The target is an XRE family transcriptional regulator from Mycobacteriales.

Target sequence: MPTRPSQNNPERVAQWEHWRRLVGAKIRELRIARDMTQEALALRSGVTRNVLIDVEHGRRGLLYERLFDIADALDVNVAELLP

Starting minibinder: HSLAVLAGLAEAARDALEAEFEALQERVQEAVFGDVPWKVIVYIIVHSPEFRRNSRRTFDRLALEKDPGRRERLLAGRAAVLRRLVPEARRALQ

Structure prediction before any mutation:
Amino acid sequence: MPTRPSQNNPERVAQWEHWRRLVGAKIRELRIARDMTQEALALRSGVTRNVLIDVEHGRRGLLYERLFDIADALDVNVAELLP
Amino acid sequence: HSLAVLAGLAEAARDALEAEFEALQERVQEAVFGDVPWKVIVYIIVHSPEFRRNSRRTFDRLALEKDPGRRERLLAGRAAVLRRLVPEARRALQ
């Protein structure tokens, strides 16, 4: 997720990094199960391929609005992207 | 120019826009969601039609808005919706 707590609170920073990695892993899992490339998911969702690569690896968060776009592109409920 | 070259230029411009939105979201979400548990945020995303509608409207407007003051007002409006939804979500999860 793109939400990041104050940088002077390392426990909260670690929590948000954890959630970001879990969401990204779920996106990758669902995409692979549907035999989709990252480029195909990018085209369907409107999220660029470079952003999706970083999101799937947990290096970057997303606007919550883009989670709806990704869920629609994967034909799942947004709940399936959120651990 | 080939279609591949034009697609590459469009993708780079879109990447820059996504990076800008990520930075804006991080600042707003820290201010609004700093102390809110992840479960509460998930509940809002999954179960609030008002949040989904507000989020789509906000994103569409941000993508078209170039004036920094108007962009900040759009984000403030989104933050106000989220602030209203958090107590309801906390109660639902009790």
């Amino acid at each position: 997720m793109p939400t990041r707590p104050s940088q002077n609170n390392p426990e909260r920073v670690a929590q948000w990094e954890h959630w970001r990695r879990l969401v990204g892993a779920k996106i990758r899992e669902l995409r692979i199960a549907r035999d989709m490339t990252q480029e195909a998911l990018a085209l369907r969702s409107g999220v660029t391929r470079n952003v999706l690569i970083d999101v799937e690896h947990g290096r970057r968060g997303l606007l919550y609005e883009r989670l709806f776009d990704i869920a629609d592109a994967l034909d799942v409920n947004v709940a399936e992207l959120l651990p | 120019h080939s279609l591949a070259v034009l697609a590459g230029l469009a993708e780079a411009a879109r990447d820059a826009l996504e990076a800008e939105f990520e930075a804006l979201q991080e600042r707003v979400q820290e201010a609004v969601f700093g102390d809110v548990p992840w479960k509460v945020i998930v509940y809002i995303i999954v179960h609030s039609p008002e949040f989904r509608r507000n989020s789509r409207r906000t994103f569409d407007r941000l993508a078209l808005e170039k004036d920094p003051g108007r962009r900040e007002r759009l984000l403030a409006g989104r933050a106000a919706v989220l602030r209203r939804l958090v107590p309801e979500a906390r109660r639902a999860l009790q």

All structures and outcomes here are computed predictions, and none has been confirmed by experiment.

## Design 1

What does E30M+F51K+S55H do, given that binder Glu30 touches target Pro5 and Ser6, Phe51 meets target Tyr64 and Phe68, and Ser55 meets target Glu65?

It is predicted to be severely damaging, and no reliable complex emerges. Putting a charge against two aromatic rings is a plausible cause, though any of the three substitutions could contribute.

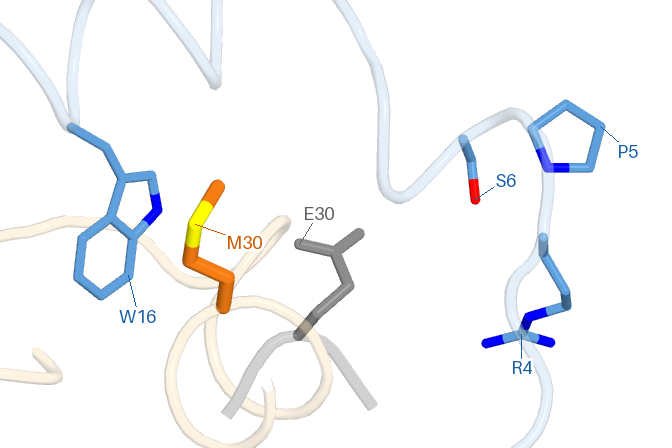
E30M near target Pro5 and Ser6, with the old side chain gray, the new one orange and target residues blue. These views use one predicted model apiece and draw its polar contacts as dashes; the text follows the consensus of the predictions, so the two can differ.

## Design 2

Binder Gly34, in a loop, makes a backbone hydrogen bond to target Arg12. How does G34W fare?

It is predicted to bind better and becomes the incumbent. Trp34 keeps that bond, adds others to target Ser6 and Trp16, and rests against all three residues and Val13. The added surface probably outweighs binder Gln29 losing target Thr3.

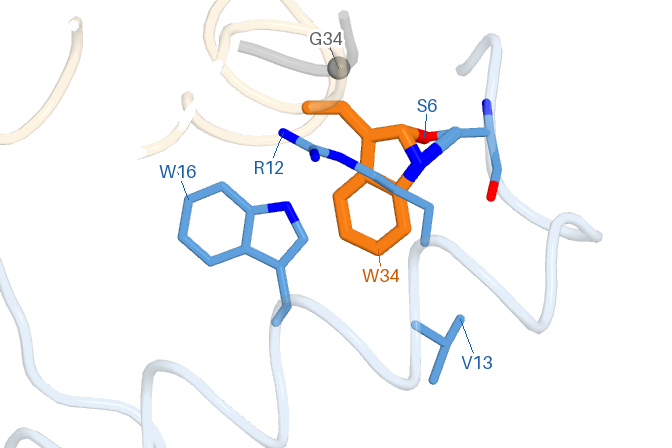
G34W with target Ser6, Arg12, Val13 and Trp16.

## Design 3

In helix 3, binder Trp38 lies against target Trp19, Val23 and Leu82 and hydrogen-bonds to the Pro83 backbone. What follows from W38V?

Far worse binding is predicted, with no dependable placement. Valine is probably too short to span this hydrophobic patch.

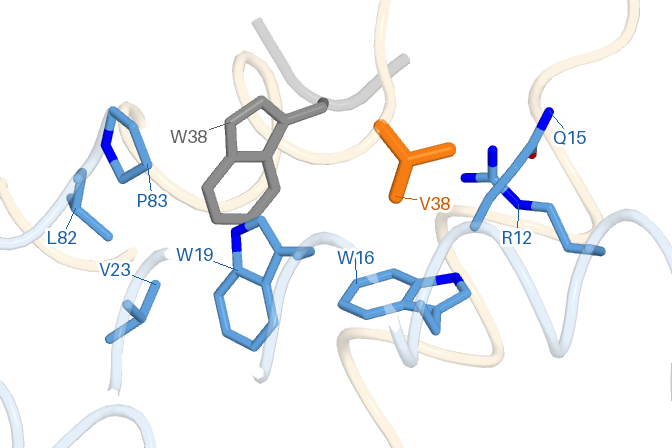
W38V laid onto the earlier pose, near target Trp19, Val23 and Leu82.

## Design 4

Binder Gln29 rests on target Trp16, while Asp35 grazes target Ser6 and Arg12. What about Q29D+D35N?

The pair is predicted to be highly damaging and leaves the binding mode uncertain. A shorter, charged side chain may suit target Trp16 poorly, or neutralizing Asp35 may weaken attraction to target Arg12.

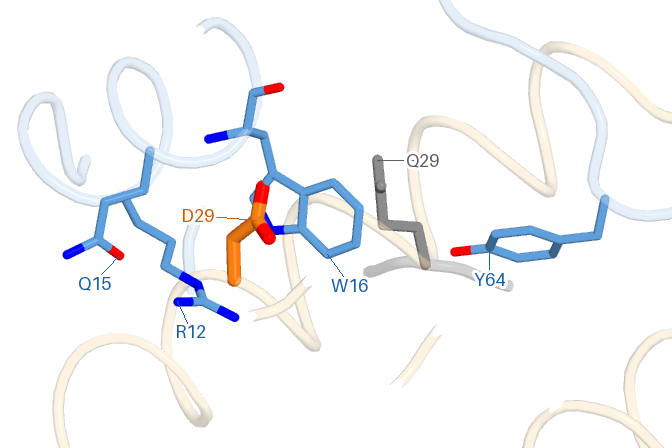
Q29D laid onto the earlier pose, near target Trp16 and Tyr64.

## Design 5

Binder His1 hydrogen-bonds to target Asp69, Phe59 covers target Leu63 and Glu65, and Arg78 brushes target Tyr64. What does H1P+F59W+R78W bring?

The set is predicted to be advantageous and joins G34W in the incumbent. Pro1 makes a backbone hydrogen bond to target Arg66, Trp59 keeps both partners, and Trp78 settles against target Tyr64. The larger rings may bury more surface, but no single substitution can be credited.

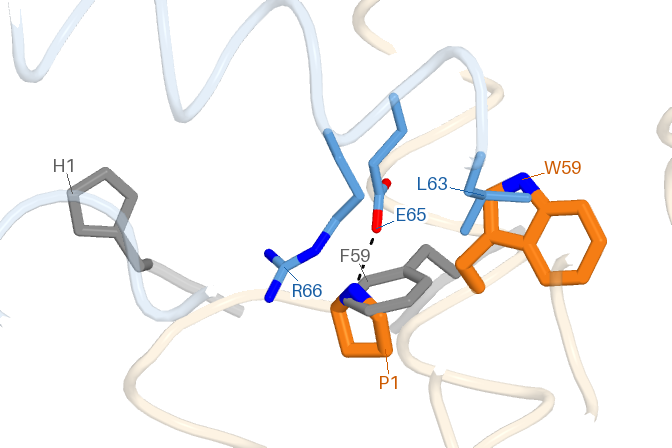
H1P+F59W with target Leu63, Glu65 and Arg66, the old binder laid onto the new pose.

## Design 6

Binder Phe21, in helix 2, sits against target Leu63. What is the effect of F21W?

This design is predicted to bind much worse and finds no convincing pose. The space beside target Leu63 may not accommodate the larger indole ring.

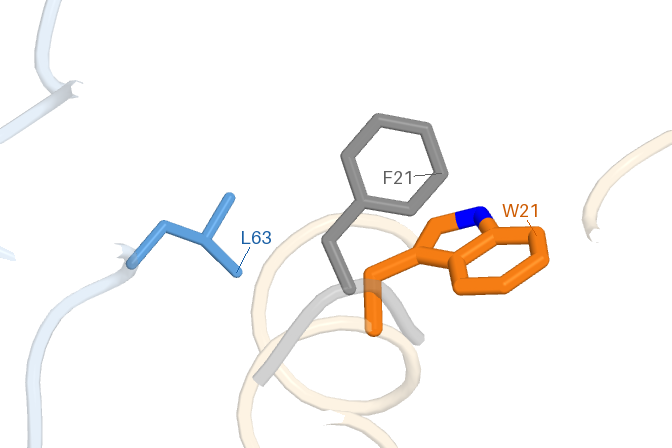
F21W beside target Leu63.

## Design 7

From helix 4, binder Phe51 contacts target Tyr64 and Phe68. How does F51S compare?

It is predicted to be very damaging, leaving no trustworthy complex. Small, polar serine presumably cannot cover the two target rings.

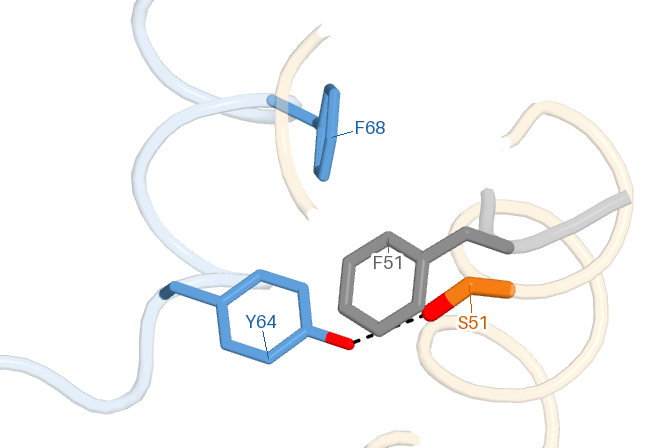
F51S with target Tyr64 and Phe68.

## Design 8

In the incumbent, binder Trp38 now leans on target Tyr64. What happens with W38F?

The substitution is predicted to be tolerated, with binding essentially unchanged, and is not carried forward. Phe38 meets target Trp16 and Trp19 instead, apparently an even trade of aromatic partners.

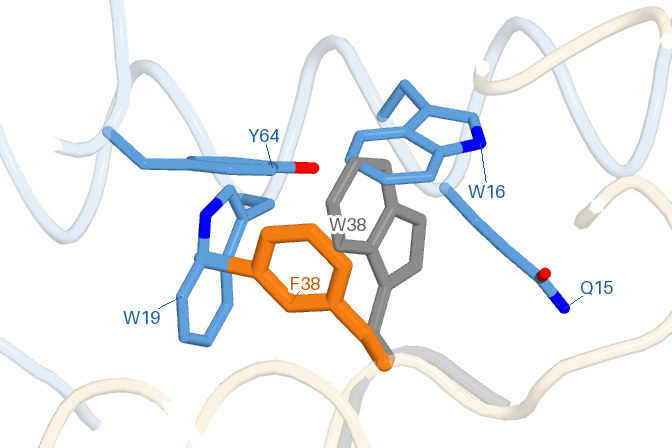
W38F among target Trp16, Trp19 and Tyr64.

## Design 9

Binder Pro1 bonds to target Arg66, Glu22 pairs with target Arg60 and touches Gly61, and Trp59 covers target Leu63 and Glu65. Where does P1H+E22V+W59F lead?

Predicted binding is far worse, and the binder shifts. His1 only grazes target Asp69, Val22 meets target Gly61 and Leu62, and Phe59 retains just Leu63. The lost salt bridge may matter, but its effect cannot be separated from the two reversions.

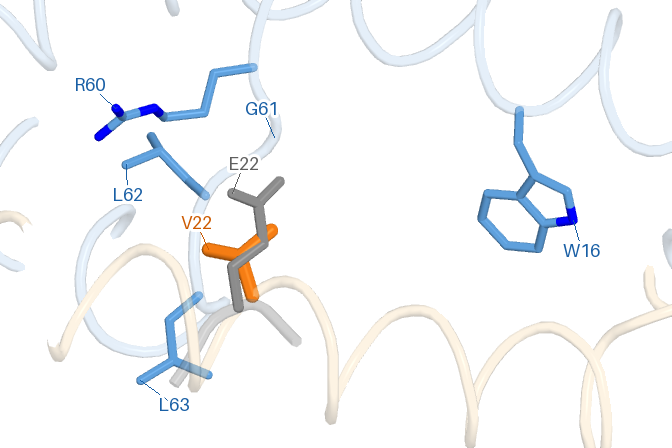
E22V near target Arg60, Gly61 and Leu62.

## Design 10

Binder Ser55, in helix 4, only skims target Glu65. What does S55T do?

It is predicted to be strongly damaging. Thr55 still makes little contact, but the pose moves, and binder Arg56 loses its backbone bond to target Glu65 as Trp59 loses contact there. A branched side chain may fit poorly in this helix, though its own contacts do not explain the drop.

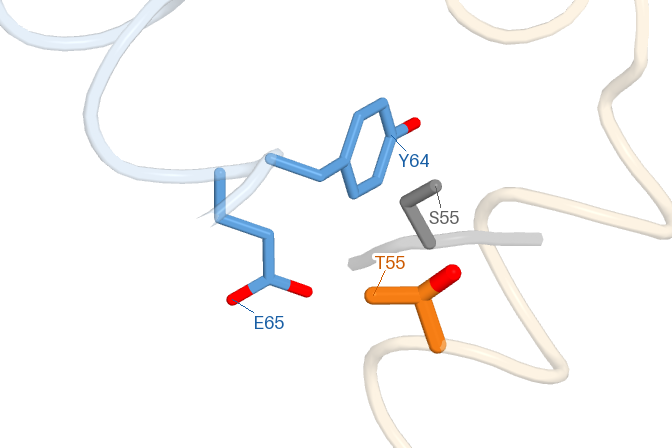
S55T beside target Tyr64 and Glu65.

## Design 11

Along helix 2, binder Glu11 contacts target Thr48, while Ala19 and Glu30 lightly touch target Arg60 and Pro5, respectively. How does E11S+A19V+E30K perform?

It is predicted to bind far worse. Ser11 scarcely reaches target Thr48, and Lys30 has no stable partner. Val19 presses on target Arg60, which loses its salt bridge to binder Glu22, possibly part of the cost.

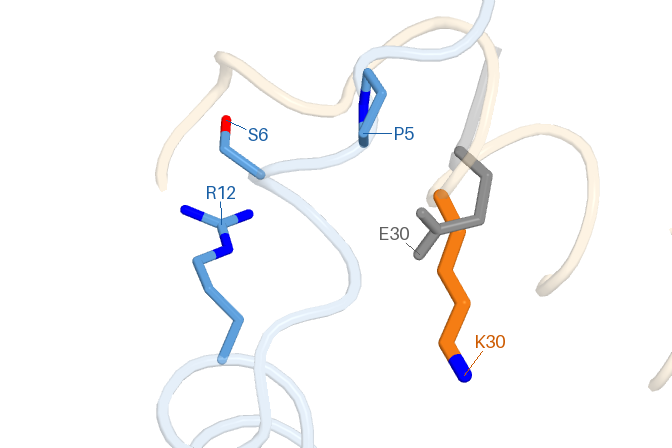
E30K near target Pro5, Ser6 and Arg12.

## Design 12

In helix 3, binder Val42 touches target Leu82, and Ile45 sits among target Tyr64, Phe68, Val78 and Leu82. What comes of V42L+I45V?

Together they are predicted to be severely damaging. Leu42 adds target Trp19, but Val45 no longer reaches Val78 or Leu82, suggesting an underfilled hydrophobic pocket.

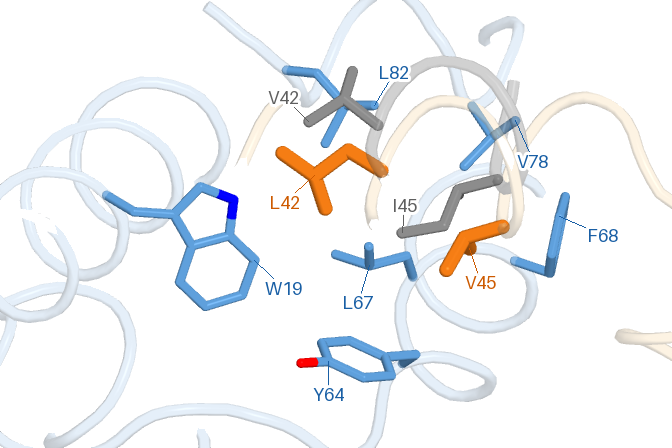
V42L+I45V with target Trp19, Phe68, Val78 and Leu82.

## Design 13

Binder Gln25 hydrogen-bonds to the target backbone at Leu62 and Tyr64, Gln29 bonds to target Tyr64, and Val42 touches target Leu82. What does Q25W+Q29F+V42M change?

Much worse binding is predicted. Trp25 lies on target Leu63 and Tyr64, Phe29 on target Trp16, and Met42 on target Leu82. The glutamines' hydrogen bonds are gone, and added bulk probably cannot replace them.

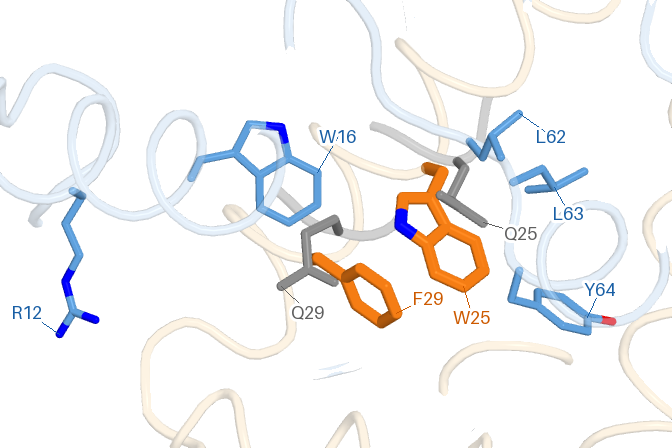
Q25W+Q29F with target Trp16, Leu62, Leu63 and Tyr64.

## Design 14

Binder Ala19 and Phe33 graze target Arg60 and Arg12, respectively, and Val46 rests on target Ala79. How does A19M+F33Y+V46M turn out?

The combination is predicted to be highly damaging, with no reliable pose. All three side chains grow, so crowding is possible, but the cause is unresolved.

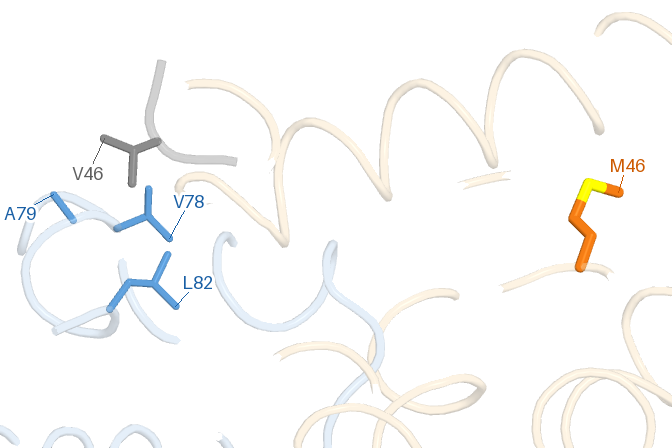
V46M laid onto the earlier pose, near target Val78, Ala79 and Leu82.

## Design 15

Binder Glu30 makes only glancing contact with target Pro5. What follows from E30S?

The design is predicted to bind far worse and cannot be placed with confidence. So slight a contact does not explain this, although the negative charge may help near target Arg12.

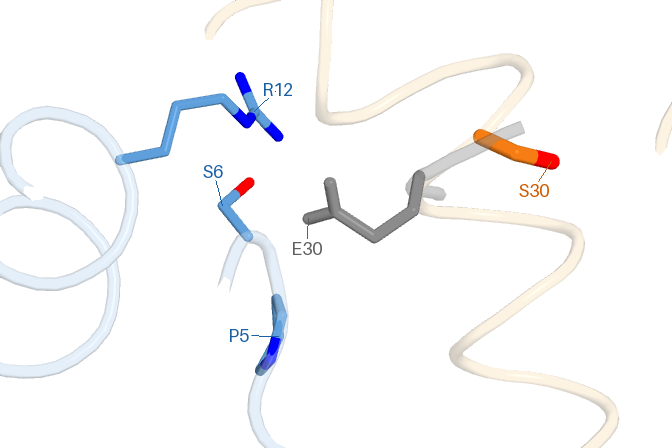
E30S laid onto the earlier pose, near target Pro5 and Arg12.

## Design 16

With binder Phe51 against target Tyr64 and Phe68, what does F51R do?

It is predicted to be very damaging, and no credible complex forms. Arginine is large but charged, which suggests that this site needs a nonpolar surface as well as size.

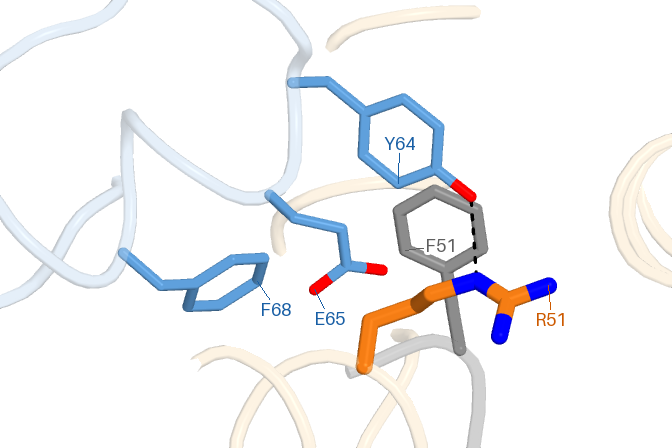
F51R with target Tyr64, Glu65 and Phe68.

## Design 17

Binder Trp34 now makes just a backbone hydrogen bond to target Arg12, and Trp38 touches target Tyr64. What results from W34G+W38F?

The pair is predicted to be advantageous and gives the new incumbent. Gly34 keeps the bond, while Phe38 nestles among target Arg12, Gln15, Trp16 and Trp19. Since W38F alone is neutral, removing Trp34 may let the loop and Phe38 settle more closely.

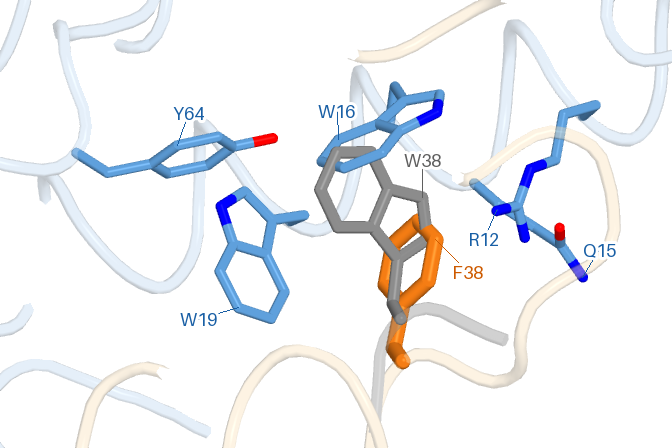
W38F among target Arg12, Gln15, Trp16 and Trp19.

## Design 18

Binder Phe33 touches target Tyr64 and makes a backbone bond to Arg12, while Phe51 meets target Tyr64 and Phe68. How does F33V+F51I fare?

It is predicted to bind worse. Val33 loses steady contact, which may account for the cost. Ile51 keeps both partners, perhaps explaining why the drop is milder than with polar residues there.

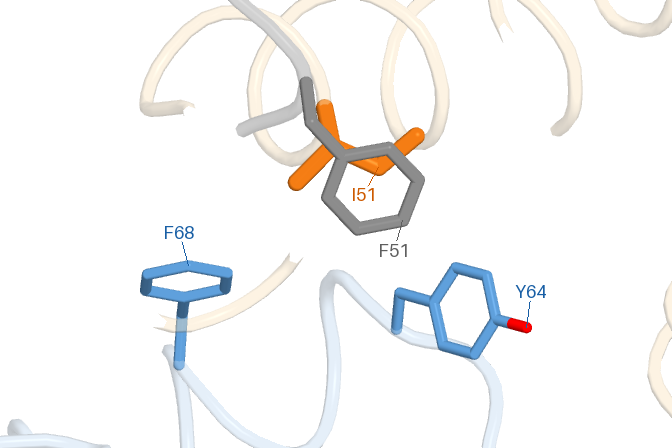
F51I with target Tyr64 and Phe68.

## Design 19

Binder Glu30 touches target Gln7, Phe33 engages target Arg12 and Tyr64, and Val42 meets target Trp19 and Leu82. What does E30H+F33V+V42F do?

The set is predicted to be severely damaging, with no dependable pose. Lost charge at 30, lost packing at 33 and crowding at 42 could each contribute.

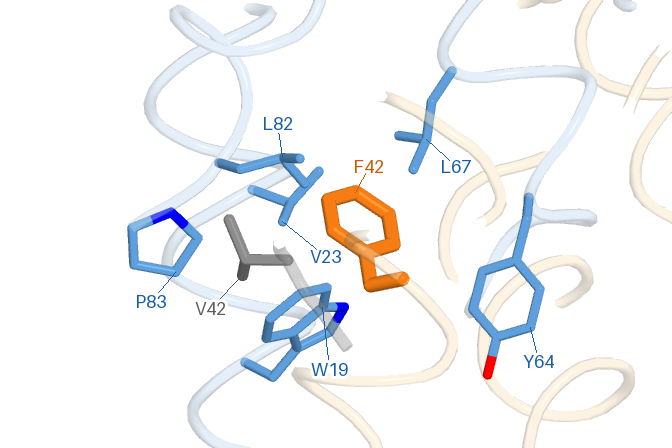
V42F laid onto the earlier pose, near target Trp19 and Leu82.

## The resulting binder

Design 17 is the best overall. It carries H1P+W38F+F59W+R78W and is predicted to bind far better than the start.

Final sequence: PSLAVLAGLAEAARDALEAEFEALQERVQEAVFGDVPFKVIVYIIVHSPEFRRNSRRTWDRLALEKDPGRRERLLAGWAAVLRRLVPEARRALQ

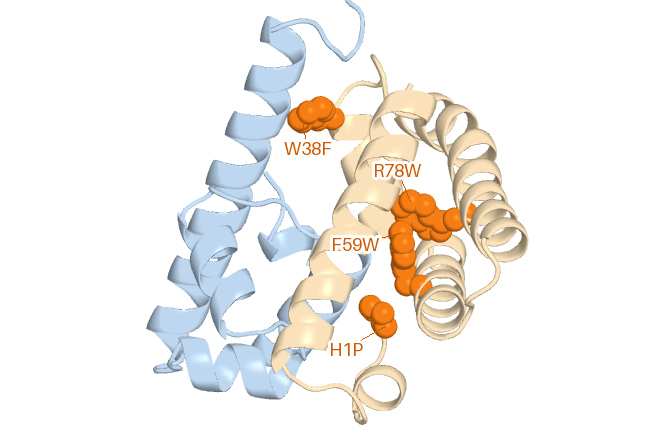
The final complex, with the target pale blue, the binder pale orange and side chains that differ from the start as orange spheres.

## What this target wants

The predictions favor a closely fitted hydrophobic core. Binder Phe21 covers target Leu63, Ile45 reaches target Val78 and Leu82, and Phe51 lies against target Tyr64 and Phe68. Binder position 38 needs an aromatic ring, with phenylalanine alongside Gly34 doing best. Binder Pro1, Trp59 and Trp78 are favored as a group.

Around that core, the preferred designs keep hydrogen bonds from binder Gln25 and Gln29, a glutamate at 30, and salt bridges from binder Glu18, Glu22 and Arg52 to target Arg66, Arg60 and Asp72, respectively.

The predictions argue against polar or charged residues at binder position 51, valine at 38, tryptophan at 21, threonine at 55 and serine at 30. Shrinking binder Phe33 or Ile45, or enlarging Val42, also looks unfavorable, though these changes appear only in combinations.